The target is a DUF503 domain-containing protein from Thermodesulfobium.

Target sequence: MIRTCLIEFELYFPYIVSIKEHRKIMQAIISNIKKQNISVLEILNKNIRSSTLYLSAVKENEVDIHRLYDYYINFFLDRPDIRLISYNIEIY

Starting nanobody, numbered sequentially along the chain: QVQLQESGGGLVQAGGSLRLSCAASGSTVPISIATWYRQAPGKQREWVATMYSNGDTIYASSVEGRFTLSRDNAKNTVYLQMNSLKPEDTAVYYCNLILGVTRYWGQGTQVTVSS

All structures and binding effects described here are computed predictions, and none is a laboratory measurement.

With S32M in CDR1 and I98V in CDR3, the binder is predicted to outperform the starting design. Met32 only grazes the target's Tyr87, as the serine did. Val98 keeps the isoleucine's contact with Tyr87 and adds Ser86, so the shorter side chain may sit more snugly against this strand. Elsewhere, binder Ile33 reaches target Leu84, Val101 meets Tyr69, and the Arg103 backbone hydrogen-bonds to Asn88, while the Tyr52 contact with Arg83 and the Gly100 backbone bond to Tyr87 drop out. Neither mutation can be credited alone, and both carry forward.

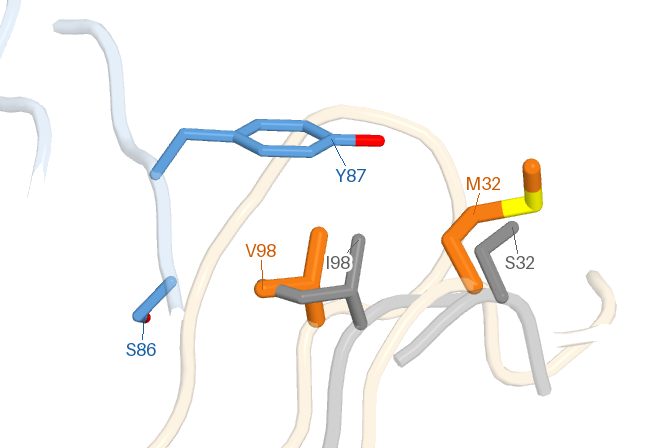
I98V and S32M beside target Ser86 and Tyr87, with old side chains gray, new ones orange and target residues blue. Here and below, any dashes link polar atoms that lie close in one sampled model; the description keeps to bonds found in a majority of the models.

If you make I33S, V98Y and V101W in this running best, predicted binding falls sharply. The model no longer settles on a pose, so there are no new contacts to read. Binder Ile33 had covered target Leu84, Ile85 and Tyr87, a nonpolar surface that serine would leave exposed. Large rings may also crowd the places where the valines lay against Ser86, Tyr87 and Tyr69.

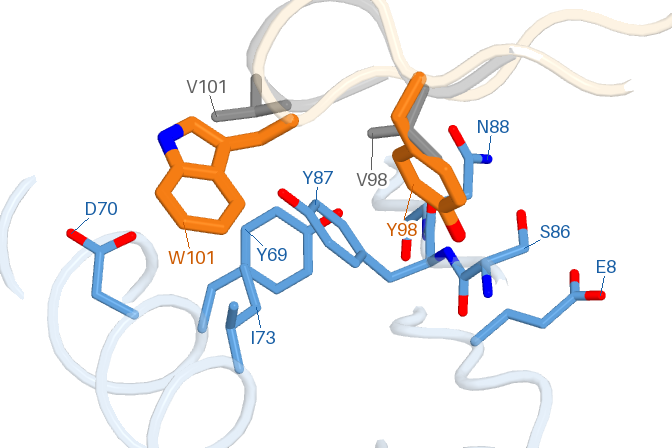
V101W and V98Y laid onto the earlier pose, near target Tyr69, Ser86 and Tyr87.

The combination of I33K, G100A and R103K is expected to weaken the complex greatly, and its placement becomes uncertain. Lysine at binder position 33 brings a charge to that same nonpolar surface, and alanine stiffens CDR3 beside target Tyr87. Arg103 had formed a salt bridge with target Glu8 while lying along Asn88. Lysine keeps the charge but lacks the flat guanidinium group, which may matter here.

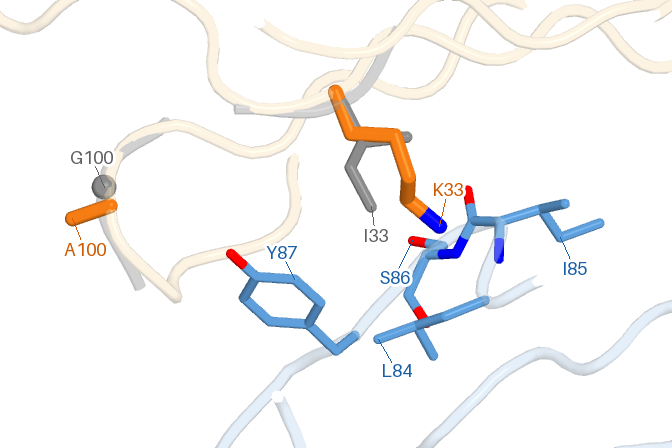
I33K and G100A laid onto the earlier pose, along target Leu84 to Tyr87.

The model says T50V, Y52I and I58F, all in CDR2, weaken the interface severely, leaving no reliable pose. Binder Thr50 had touched target Ile85, and Ile58 had touched Arg83. Tyr52 lay against Leu77 and hydrogen-bonded to the Leu84 backbone. Isoleucine offers no side-chain hydrogen bond, which is one plausible cost, though the other two mutations may contribute.

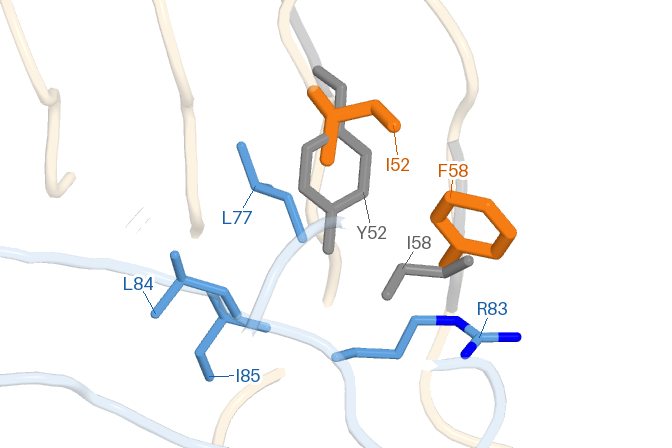
Y52I and I58F laid onto the earlier pose, near target Leu77, Arg83 and Leu84.

With V101R and T102Y in CDR3, the binder is predicted to fall far short of the running best. Val101 had held target Tyr69 through packing and a backbone hydrogen bond, while Thr102 only brushed Tyr87 and Asn88. Both replacements are much larger, but the variant has no dependable pose, and the old contacts do not explain the loss.

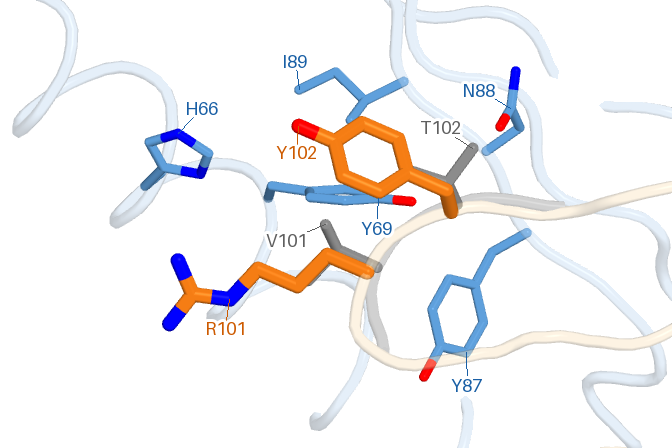
V101R and T102Y laid onto the earlier pose, near target His66, Tyr69 and Asn88.

Make T50I and S53A in CDR2 together with V101R, and predicted binding goes up. Binder Arg101 keeps both of the valine's interactions with target Tyr69, then extends along the helix to lie against His66, hydrogen-bond to it and form a salt bridge with Asp70. A long, positive side chain appears well suited to that surface, so arginine here was not in itself enough to sink the previous variant.

Ile50 retains the contact with target Ile85, now as a fully nonpolar partner, and position 53 makes no lasting contact as either serine or alanine. Binder Tyr37, in the framework, gains packing and a hydrogen bond with Glu10, and Tyr52 returns to Arg83. The gain belongs to the three mutations jointly, and this variant becomes the running best.

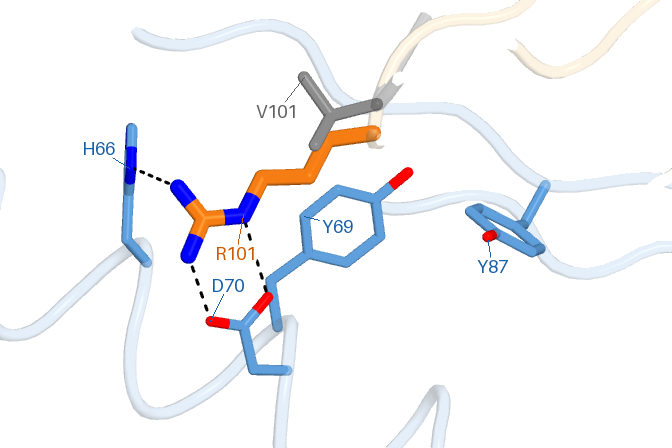
V101R with target His66, Tyr69, Asp70 and Tyr87.

Y52K with R103N is expected to leave the complex much weaker, with no well-defined pose. Binder Lys52 would put a positive charge beside target Arg83, where the tyrosine ring had rested. Asn103 is short and neutral, so it cannot reproduce the salt bridge to Glu8. Either could account for the result.

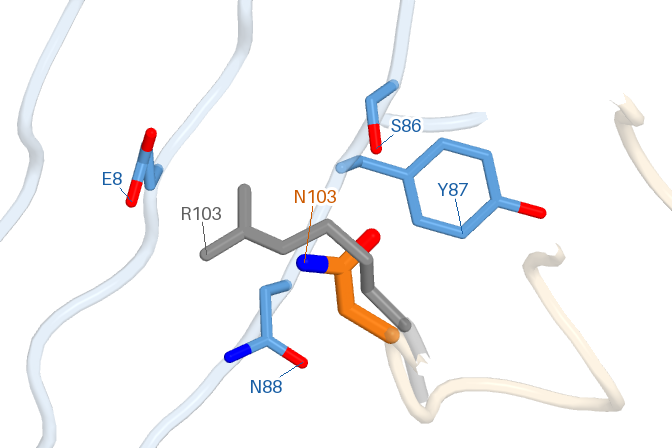
R103N laid onto the earlier pose, near target Glu8 and Asn88.

At the same two positions, the model says Y52L and R103T badly weaken the interface, and again it cannot place the binder with confidence. Leucine avoids a charge clash with target Arg83 but gives up the tyrosine's ring and its hydrogen bond to Leu84. Threonine leaves Glu8 without its partner. Simply avoiding repulsion at binder position 52 does not seem to be enough.

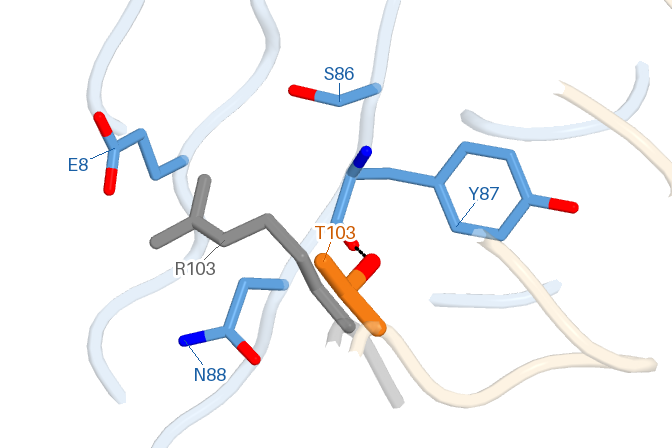
R103T with target Glu8, Ser86, Tyr87 and Asn88.

With T35V in CDR1 and R103E in CDR3, the binder is predicted to do far worse than the running best, and its pose is unresolved. Valine has nearly the shape of binder Thr35 but lacks the hydroxyl that bonded to the backbone of target Ile85. Glutamate at 103 would turn an attraction to Glu8 into a repulsion. Both changes probably leave a polar target group poorly matched.

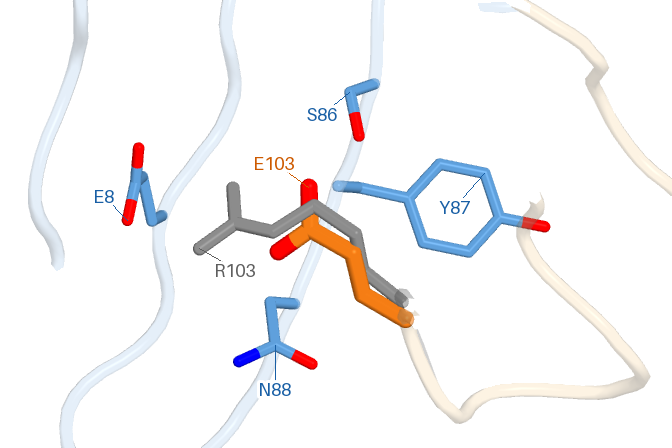
R103E laid onto the earlier pose, near target Glu8 and Asn88.

If you make I50F and G100E, computed binding drops steeply and no convincing pose remains. Binder Ile50 sat against target Ile85, where a rigid ring may not fit. In the running best, Gly100 again has its backbone hydrogen bond to Tyr87, and glutamate could disturb the loop geometry that allows it.

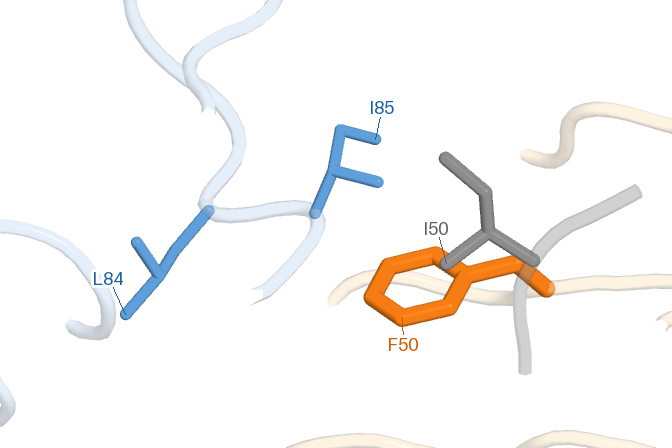
I50F beside target Leu84 and Ile85.

Together, I33E, G100P and R103A are expected to weaken the complex drastically, with the binder's position left in doubt. Glu33 would bury a charge against target Leu84, Ile85 and Tyr87. Proline constrains the binder's loop and has no amide hydrogen to donate near Tyr87, while Ala103 cannot reach Glu8. With three likely liabilities, none can be singled out.

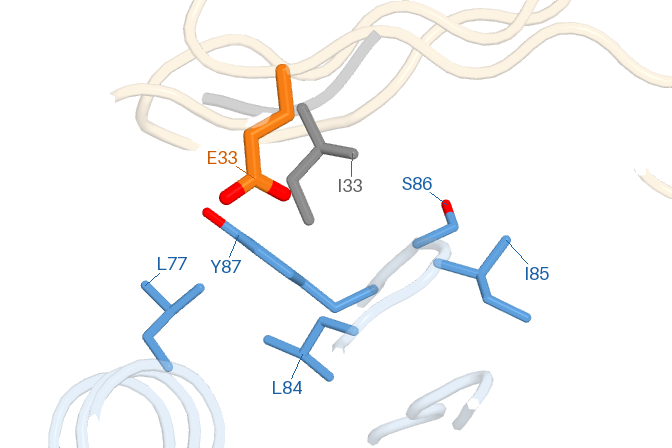
I33E laid onto the earlier pose, near target Leu84, Ile85 and Tyr87.

The model says N96V and T102Y, both in CDR3, strengthen the interface. Where binder Thr102 merely skimmed target Asn88, Tyr102 lays its ring against Ile89, extending the nonpolar contact along the strand. Val96 gives up the asparagine's hydrogen bond to Ser86 and makes no regular target contact, but binder Arg103 now bonds to that serine, which may compensate.

This variant is the new running best. It contains both V101R and T102Y, the pair that fared so poorly earlier. The difference presumably lies in the accompanying changes at binder positions 50, 53 and 96, although the contacts do not show how.

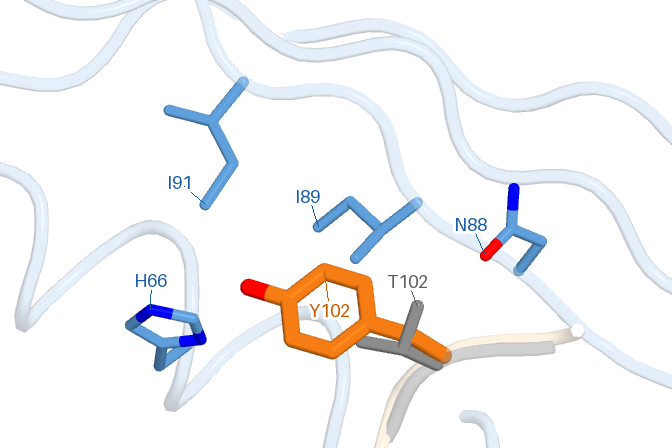
T102Y with target His66, Asn88, Ile89 and Ile91.

With Y52D and Y102F in place, the binder is predicted to underperform the running best, though it keeps a defined pose. Asp52 forms a salt bridge with target Arg83, at the price of the tyrosine's packing against Arg83 and Leu84 and its hydrogen bond to the Leu84 backbone. Phe102 still rests on Ile89. Nearby, binder Thr35 gains packing with Ile85 as Tyr37 loses it. The likelier cause is position 52, where an ion pair seems a poor trade for the ring, but the missing hydroxyl at 102 cannot be excluded.

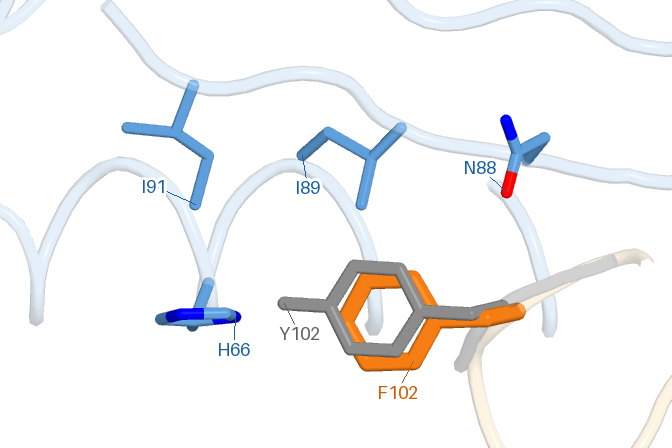
Y102F with target His66, Asn88, Ile89 and Ile91.

Make Y52L and R103L, and predicted binding goes down a long way, with no trustworthy pose. Binder Arg103 by now engages target Glu8, Ser86 and Asn88. Leucine might mimic its aliphatic stem, but can supply neither the salt bridge nor the bond to Ser86. Leu52 likewise forfeits the bond to Leu84, so nonpolar bulk alone appears insufficient for this pair of sites.

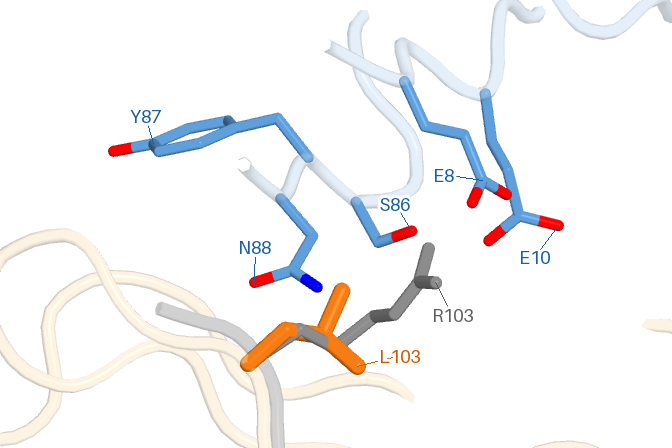
R103L laid onto the earlier pose, near target Glu8, Ser86 and Asn88.

The set T35I, V98S and Y102F is expected to weaken the complex substantially, and the model finds no consistent placement. Isoleucine removes the binder hydroxyl that bonded to the backbone of target Ile85, and serine shrinks the nonpolar surface offered to Ser86 and Tyr87. Phe102 has already kept its Ile89 contact in another variant, so suspicion falls mainly on the other two mutations.

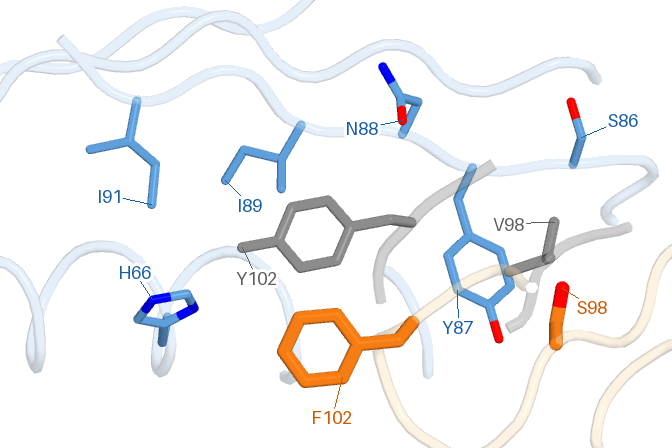
Y102F and V98S with target Ser86, Tyr87 and Ile89.

The model says I33V, I58D and R103Y weaken the interface markedly, again without a clear pose. Val33 would cover less of target Leu84, Ile85 and Tyr87. Asp58 could in principle pair with Arg83, but it sacrifices the isoleucine's packing against that residue and Tyr12. Tyr103 has the bulk of arginine without the charge that suited Glu8.

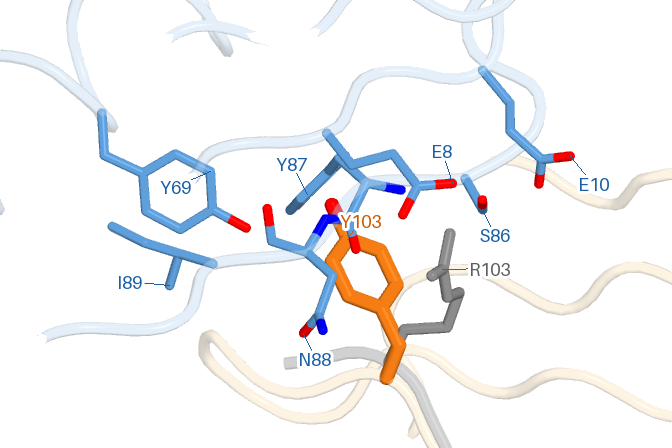
R103Y laid onto the earlier pose, near target Glu8, Ser86 and Asn88.

The best design overall is the variant that introduced N96V and T102Y, which also carries S32M, I98V, T50I, S53A and V101R. It is predicted to bind far better than the starting nanobody, through a confidently modelled interface.

Final sequence: QVQLQESGGGLVQAGGSLRLSCAASGSTVPIMIATWYRQAPGKQREWVAIMYANGDTIYASSVEGRFTLSRDNAKNTVYLQMNSLKPEDTAVYYCVLVLGRYRYWGQGTQVTVSS

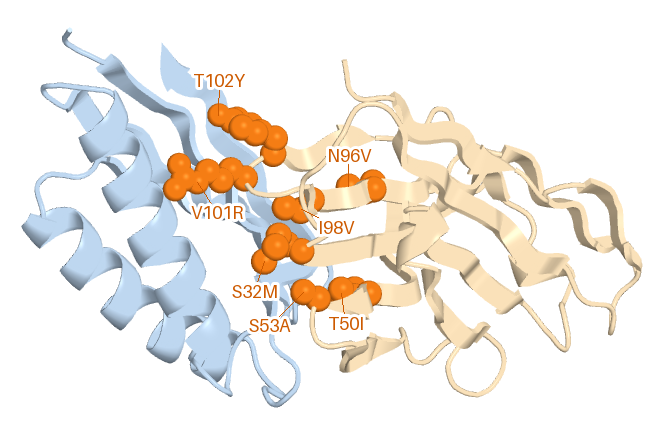
The whole final complex, with the target pale blue, the binder pale orange and side chains that differ from the start as orange spheres.

The predictions favor a binder that follows the target strand from Arg83 to Ile89, covering its side chains and hydrogen-bonding to its backbone. The nonpolar cover comes from medium-sized aliphatic residues at binder positions 33, 50, 58 and 98, helped by framework Trp47 against target Tyr12 and Ile85, and by an aromatic ring at 102 against Ile89. For the backbone bonds, they favor Thr35 to target Ile85, Tyr52 to Leu84 and the flexible Gly100 to Tyr87.

On either side of that strand, the target's acidic residues are best met by long positive side chains or hydrogen-bond donors. Binder Arg101 serves Asp70 along with His66 and Tyr69, Arg103 serves Glu8 along with Ser86 and Asn88, and Tyr37 serves Glu10.

The predictions argue against charged or small polar residues on the nonpolar surface, large rings at binder positions 50 and 98, and giving up Ile33, Thr35, Tyr52, Gly100 or Arg103. Every variant that replaced Arg103 lost its pose, even with lysine. All of these mutations came in combinations, however, so each preference is an inference, and a side chain that fares poorly in one background may still be favored in another.